Substitutions in a minibinder against an actinomycete cupin

A phenylalanine on a strand just beyond a short helix is the most distinctive residue of this site on a cupin type-2 domain-containing protein from Actinomycetes. Every structure and binding effect described here was predicted by computation, and none was measured.

The target sequence was: MVVAVDADGKSFVASDETIPDTGCLWIDDPKTNQAWLDTIDAQRIFRPAQPPVGGAAWYLSELPARKGMQSDDNAAPGMDSRGFHVTKTVDFVFILRGTVLLDLDRDTVELNGGDAVVLQGANHAWRNPTDGPARLLDVLMSRSK

The 76-residue starting binder was: MKTYFFRSMVGDPNDVYVLTVPEDADQKELYKVAKKIARADEEEQEKLVEEFLESARKKDPDVTLKLFPGLPPPLI

The two are predicted to dock like this:
């Protein structure tokens, strides 16, 4: 559900759609007042890896069973073979269900459904040590520089 | 370089295309390409990716577009 404010400053329901799958829920772009509202289909199919400068991105993510338990020599851009990466963001992560391992440079932490974590431009990787999927709710806030 | 994600609408929803392009790339045009690829069947997707890369790399040889299975959320 998306709530907006009309020209009279009154609140209303702008859209109410079921999201059947994982993906980008919303992108806040301070440079475009309504560009992402007008392109909600684009946000579900096509999204930037990081939020716009001064903006935010909200994701519903799934980590497949056993993901990251083995090194991947075919790593995505910006990741190493263990999945370690850094973004210029503050990340507010909530574990909706399942179990994940959060690998840091100095620690590894187990997180379960109901747990929350804040990542402040931190080098990290995610693993799923279980035979079931994990679901995460992620809000990425842009950091300048 | 800027990085964008889009998923195939036909295959595994956890598999994500990762697109890396110059900072000044036209996001609206990239969306049109991504939409066409995402909605194509698997064989046609491979063809469309090759066609896009051939054209895009004439202007910038560092452009990449590749499918990655089950990308972890932290890449975001």
């Amino acid at each position: 559900m998306v709530v907006a404010v009309d020209a009279d400053g009154k609140s209303f329901v702008a859209s109410d759609e079921t999201i059947p799958d994982t993906g980008c829920l919303w992108i806040d772009d301070p440079k475009t007042n309504q560009a992402w509202l007008d392109t909600i289909d684009a946000q579900r199919i096509f999204r930037p890896a990081q939020p716009p400068v001064g903006g935010a991105a909200w994701y519903l993510s799934e980590l497949p069973a056993r993901k990251g338990m083995q090194s991947d020599d075919n790593a995505a851009p910006g990741m190493d073979s263990r999945g370690f990466h850094v973004t210029k963001t503050v990340d507010f992560v909530f574990i909706l269900r399942g179990t994940v391992l959060l690998d840091l440079d100095r620690d590894t932490v187990e997180l379960n459904g109901g747990d929350a974590v804040v990542l402040q431009g931190a080098n990290h990787a995610w693993r799923n040590p279980t035979d079931g999927p994990a679901r995460l709710l992620d809000v990425l806030m842009s950091r300048s520089k | 370089m800027k990085t964008y994600f889009f998923r195939s609408m036909v295959g595994d929803p956890n598999d994500v295309y990762v697109l890396t392009v110059p900072e000044d790339a036209d996001q609206k045009e990239l969306y049109k390409v991504a939409k066409k690829i995402a909605r194509a069947d698997e064989e046609e997707q491979e063809k469309l990716v090759e066609e896009f890369l051939e054209s895009a790399r004439k202007k910038d040889p560092d452009v990449t577009l590749k499918l990655f299975p089950g990308l972890p959320p932290p890449l975001i």

That phenylalanine, target Phe46, lay against Tyr4, Phe6, Leu30, Tyr31 and Ala34 of the binder. The binder's first strand paired with the backbone of target Arg47 and Ala49, while its proline-rich tail reached target Leu63, His85 and Trp126. A script chose the substitutions, each time applying them to the working design, the best up to that point.

Design 1, with T3L, Q27V and P69Y, was predicted to bind about as tightly as the start, which remained the working design. Leu3 kept its backbone hydrogen bond to target Ala49, but its side chain shifted to target Pro77. Val27 met target Trp36, while position 69 lost its backbone bond to target Lys67. Gains and losses may have cancelled.

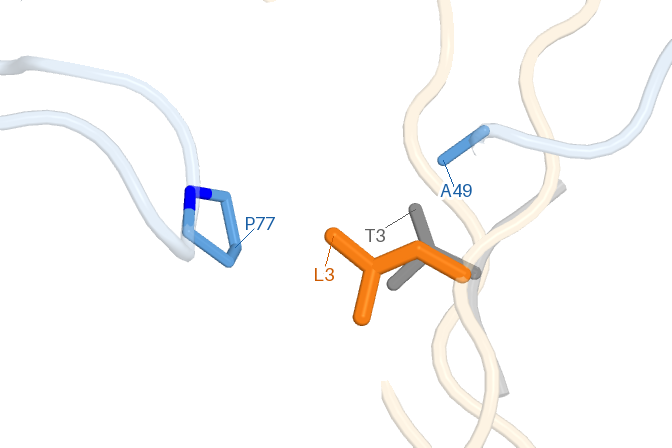
T3L near target Ala49 and Pro77, with the old side chain gray, the new one orange and target residues blue. Dashes in these pictures mark polar contacts in a single prediction; the text goes by what most predictions agree on, which may be fewer bonds.

Design 2 combined F5V, L71N and L75Y and was predicted to bind more tightly, becoming the working design. In the tail, Leu75 had rested on target Met79. Tyr75 also covered Ala49, Ala76 and Pro77 and hydrogen-bonded to the Pro77 backbone, a plausible fit for a broad ring with a polar tip. Asn71 added hydrogen bonds to target Lys67 and Asp72, and Val5 preserved the strand pairing. No single substitution could be credited.

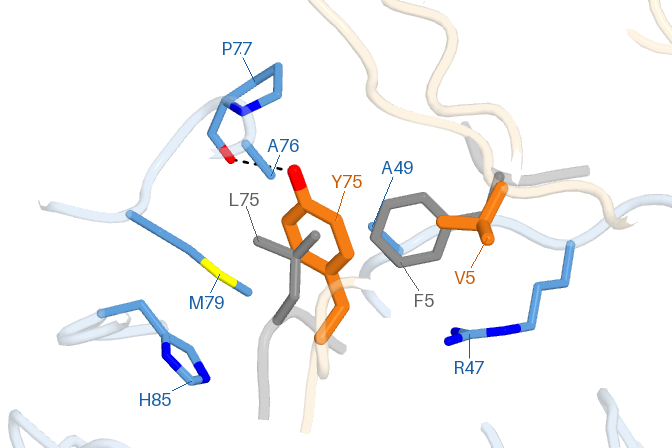
L75Y and F5V among target Arg47, Ala49, Pro77 and Met79.

Y31R, F68K and N71Q made design 3, for which the prediction was much weaker binding. No reliable bound structure emerged. Tyr31 had lain on target Ala42 and Phe46, and Phe68 along target Asn74 to Ala76, so putting charges in place of these rings may have spoiled largely nonpolar contacts.

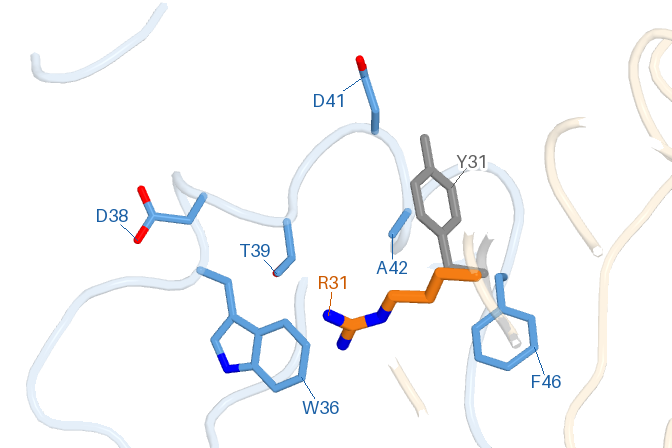
Y31R beside target Ala42 and Phe46.

With F68Y and P73M, design 4 was predicted to bind more tightly and took over as the working design. Pro73 had been touching target Ala76 and Met79, whereas Met73 reached Ser61, Glu62, Leu63 and Trp126. A long, flexible, nonpolar side chain seemed suited to that recess. Tyr68 added contact with target Pro77, so either substitution could have helped.

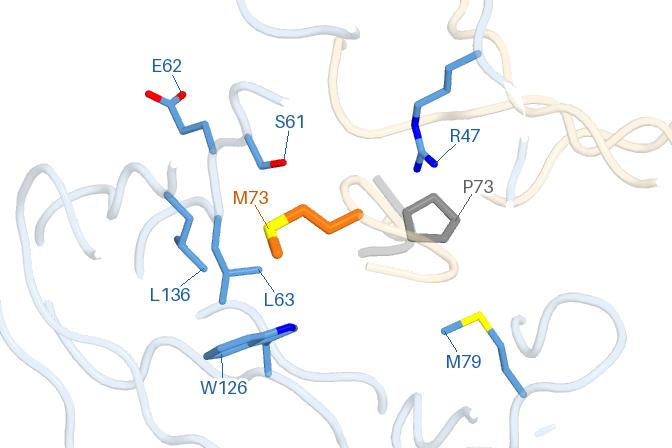
P73M with target Ser61, Glu62, Leu63 and Trp126.

Design 5 carried Y4F, G70D and Y75L and was predicted to bind far more weakly. Leu75 held only target Met79, giving up Ala49, Pro77 and the tyrosine's hydrogen bond. On the first strand, Phe4 lost target Trp36. Asp70 kept the backbone bond to target Lys67, so the lost tyrosine contacts were the more visible suspects.

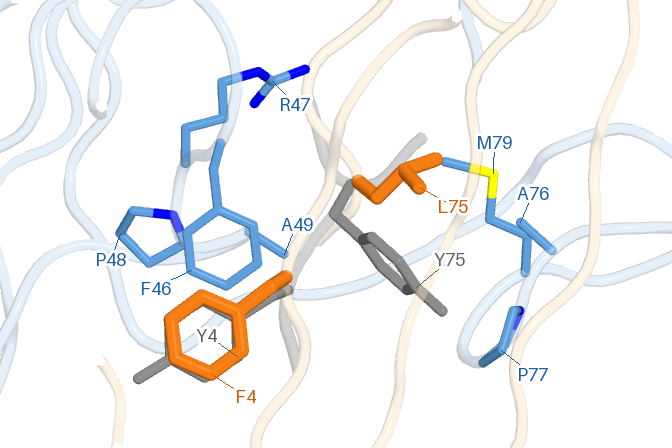
Y75L and Y4F near target Phe46, Ala49, Pro77 and Met79.

Design 6, with Y4A, V18F and A38N, was also predicted to bind much more weakly, and its placement on the target was uncertain. Tyr4 had spanned target Trp36, Phe46, Arg47 and Pro48, which a methyl group could hardly do. Val18 and Ala38 had only grazed the target, though larger replacements might have crowded the interface or disturbed the fold.

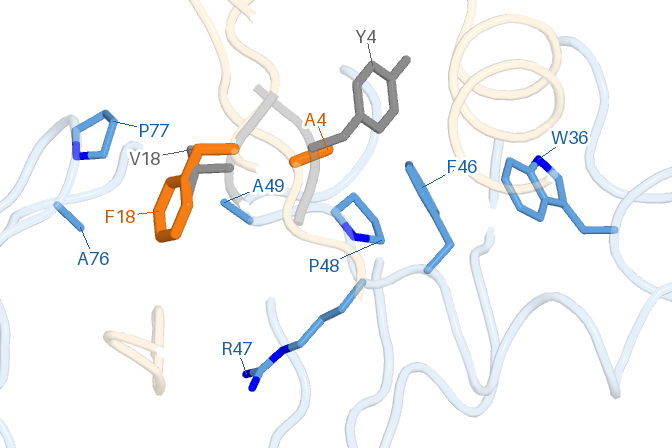
Y4A and V18F near target Trp36, Phe46, Pro48 and Pro77.

V18D and Y68S, in design 7, weakened predicted binding. Tyr68 had covered the target loop from Asn74 to Pro77, which Ser68 only brushed, and Asp18 offered little in return. Binder Tyr75 also slipped off target Pro77 and Met79, suggesting that these neighboring contacts supported one another.

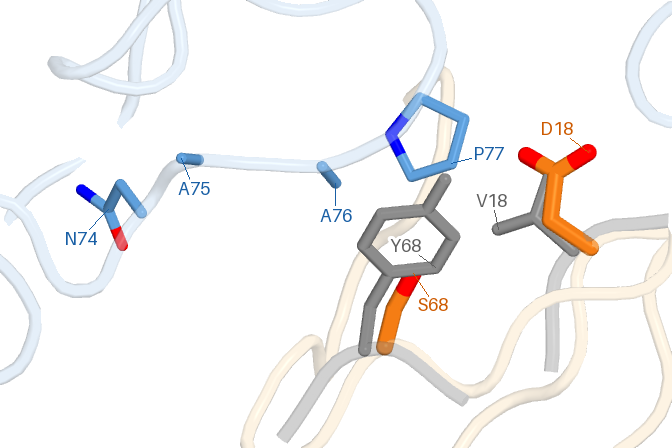
Y68S and V18D beside target Asn74, Ala75, Ala76 and Pro77.

Design 8 paired P72D with Y75L and was predicted to bind far more weakly. Asp72 traded proline's contacts with target Pro64 and Lys67 for hydrogen bonds to Thr22 and the Glu62 backbone. Leu75 again retained only target Met79. The new polar bonds apparently could not make up for what proline and tyrosine had supplied.

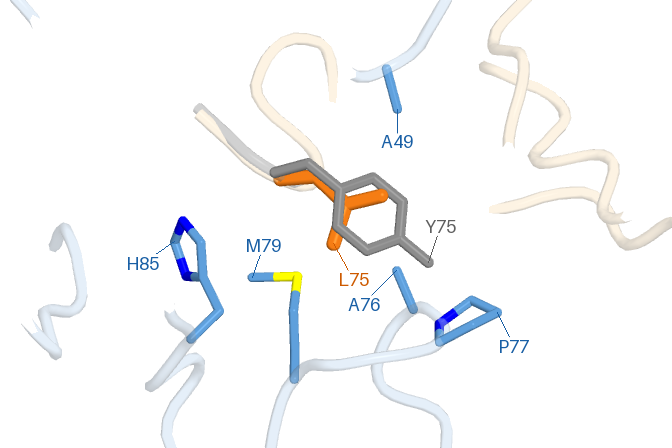
Y75L near target Ala49, Pro77 and Met79.

For design 9, F6H, K28R and L30A gave much weaker predicted binding. Phe6 had touched both Ile45 and Phe46 of the target, but the more polar His6 kept only Ile45. Ala30 still reached target Phe46 with less bulk, and Arg28 made no lasting contact. Thinner nonpolar cover around Phe46 was a plausible cause.

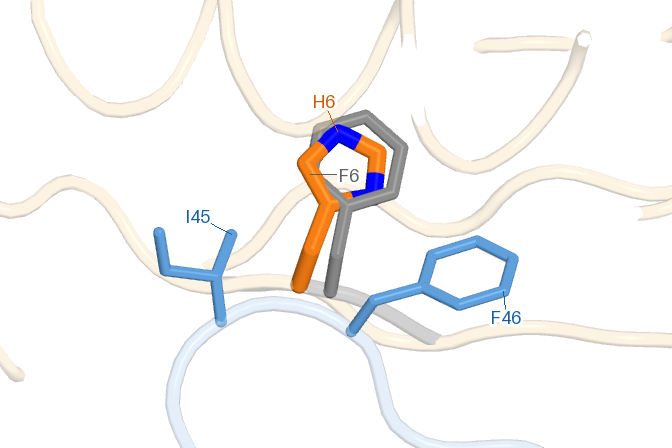
F6H against target Ile45 and Phe46.

Design 10 introduced Y31F, A34W and Y75W and was predicted to bind much more weakly. Phe31 and Trp34 both touched target Phe46, though Phe31 left Leu37 and Ala42 for other neighbors. Trp75 kept the bond to the target's Pro77 backbone but exchanged Met79 for Thr87. Binder Arg7 lost its salt bridge to target Asp21. The added bulk may have shifted the fit, but the contacts identified no clear culprit.

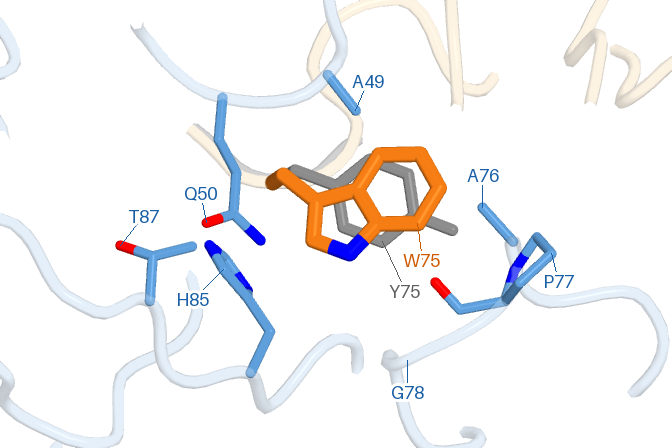
Y75W among target Ala49, Pro77 and Thr87.

P74S and Y75L left design 11 predicted to bind far more weakly. Ser74 touched target Met79 but lost proline's backbone bond to Arg47, and Leu75 scarcely reached the target. Every return to leucine at 75 had accompanied a large drop, which pointed to the tyrosine's importance, although other substitutions always came along.

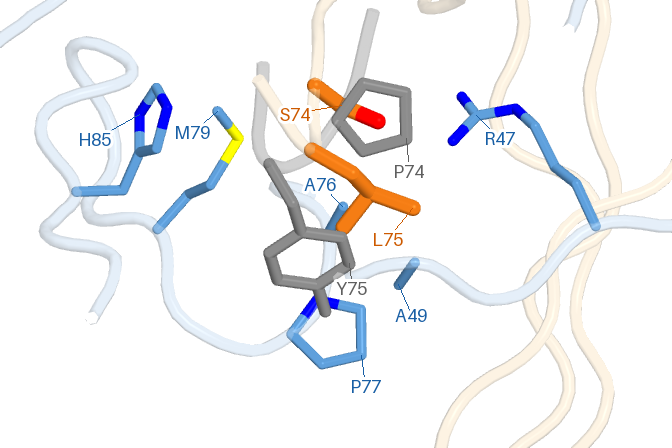
Y75L and P74S near target Arg47, Ala49, Pro77 and Met79.

Design 12, carrying Q27A, N71Q and P74L, was predicted to bind more weakly. Leu74 kept the backbone bond to target Arg47 and added Met79, while Ala27 still touched target Trp36. Gln71 lost asparagine's already faint contacts. Elsewhere, binder Arg7 lost its salt bridge to target Asp21, but the changes at the substituted positions explained little.

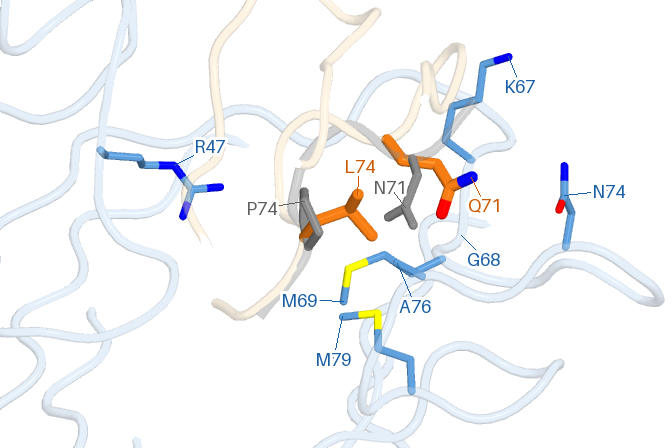
P74L and N71Q near target Arg47, Lys67 and Met79.

Design 13 joined Y31W with P74L and was predicted to bind more tightly, so it became the working design. Trp31 kept tyrosine's contacts with target Leu37, Ala42 and Phe46 and extended to Ile45, plausibly filling this hydrophobic patch better. Leu74 added target Ala76 and Met79, and binder Lys28 gained a salt bridge to target Asp38. Since P74L also appeared in design 12, its own contribution remained unclear.

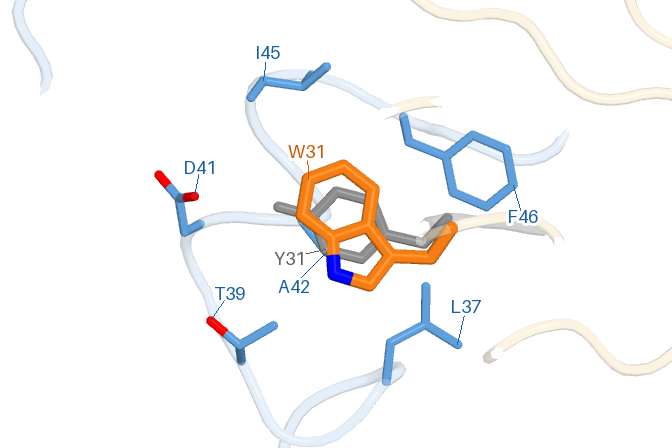
Y31W among target Leu37, Ala42, Ile45 and Phe46.

Weaker binding was predicted for design 14, with R7K and P72F. On the first strand, Lys7 hydrogen-bonded to target Thr22 and the Ile45 backbone, but lacked arginine's salt bridge to Asp21 and its side-chain contact with Ile45. Phe72 left target Pro64 for Thr22, Gly23, Tyr59 and Ser61, and binder Gly70 lost its bond to target Lys67, suggesting a rearranged tail.

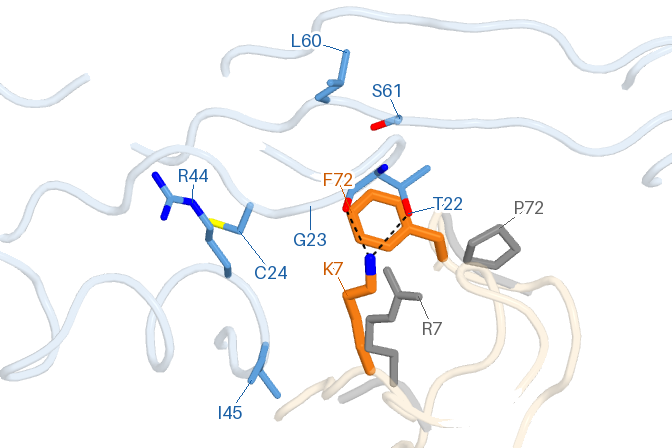
P72F and R7K near target Thr22, Gly23, Ile45 and Ser61.

Y4F and P72F together, in design 15, were predicted to bind far more weakly. Phe4 kept all of tyrosine's target neighbors, so the contacts showed no cost for the missing hydroxyl. Phe72 again moved off target Pro64, and the binder lost its links from Gly70 to target Lys67 and from Lys28 to target Asp38.

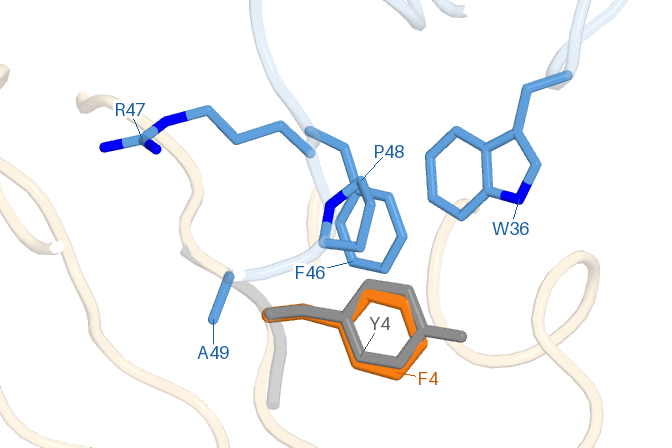
Y4F beside target Trp36, Phe46, Arg47 and Pro48.

Design 16 combined Y4F, R7K and P72F, with much weaker predicted binding. Lys7 and Phe72 behaved largely as before, but Phe4 had no stable contact and binder Thr3 lost its pairing with target Ala49. The drop exceeded that of design 14, which differed only by keeping Tyr4, so the hydroxyl appeared to matter, perhaps by helping to seat the strand.

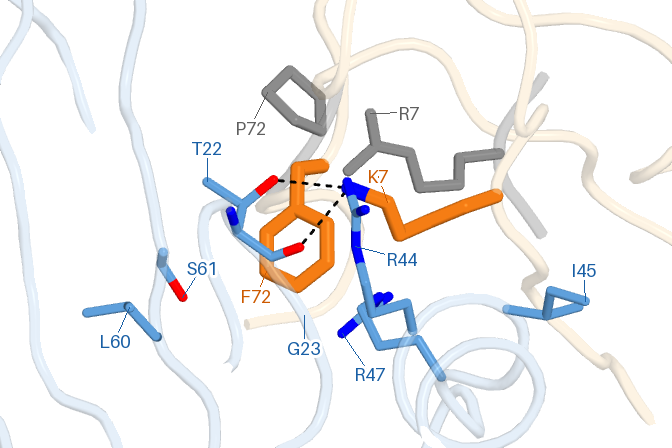
P72F and R7K near target Thr22, Ile45, Arg47 and Ser61.

Design 17, with K2E and R7K, was predicted to bind more weakly. Position 2 made no consistent target contact with either charge, while Lys7 again missed the salt bridge to target Asp21. Arginine's broader, farther-reaching charged group probably suited the spot better, although the charge reversal at position 2 could have contributed.

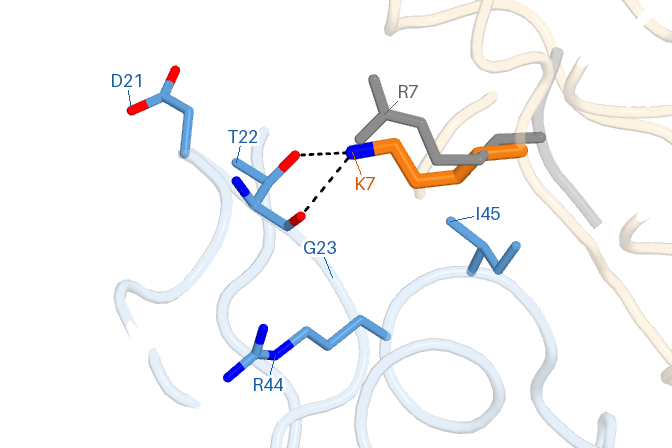
R7K near target Asp21, Thr22 and Ile45.

S55E and P72F made design 18, predicted to bind much more weakly. Position 55, on the second helix, stayed clear of the target. Phe72 once more swapped target Pro64 for Thr22, Gly23 and Ser61, and the salt bridge from binder Lys28 to target Asp38 disappeared. Proline's rigidity may have shaped the tail in a way that the new contacts could not replace.

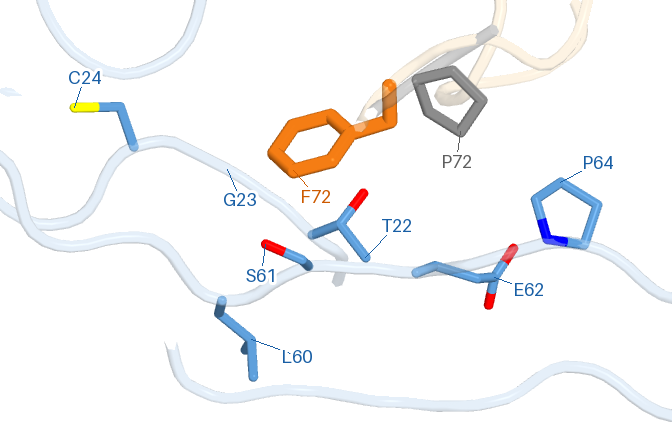
P72F near target Thr22, Gly23, Ser61 and Pro64.

The best overall was design 13, which carried F5V, Y31W, F68Y, L71N, P73M, P74L and L75Y. It had a confidently modelled interface and was predicted to bind far more tightly than the start.

Its sequence was: MKTYVFRSMVGDPNDVYVLTVPEDADQKELWKVAKKIARADEEEQEKLVEEFLESARKKDPDVTLKLYPGNPMLYI

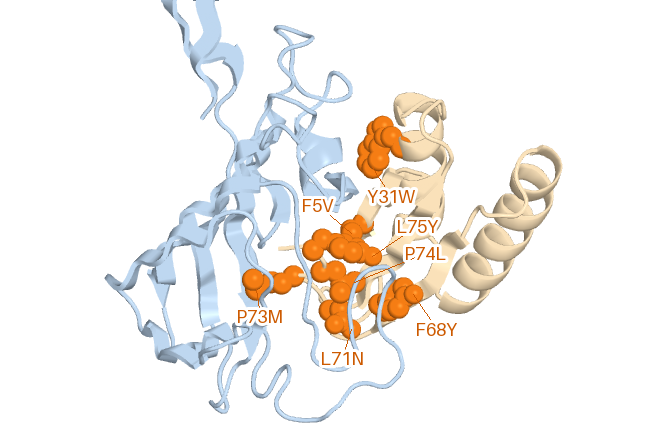
The whole final complex, with the target pale blue, the binder pale orange and side chains that differ from the start as orange spheres.

The predictions favored a binder strand paired with the target's Ile45 to Ala49 backbone, with Tyr4, Phe6 and Trp31 enclosing target Phe46 and Arg7 reaching target Asp21. Over the target's Ala76 loop, they favored an aromatic at binder position 68. In the tail, they favored proline at 72, a flexible nonpolar methionine at 73 toward target Leu63 and Trp126, and tyrosine at 75 to cover target Ala49, Pro77 and Met79 while donating a hydrogen bond. Binder Ile76 completed the interface with backbone bonds to target His85, His124 and Trp126.

With the caution that substitutions always came in groups, the predictions argued against small, polar or charged replacements for the interface aromatics, and against phenylalanine at binder position 4, lysine at 7, aspartate or phenylalanine at 72, and leucine or tryptophan at 75.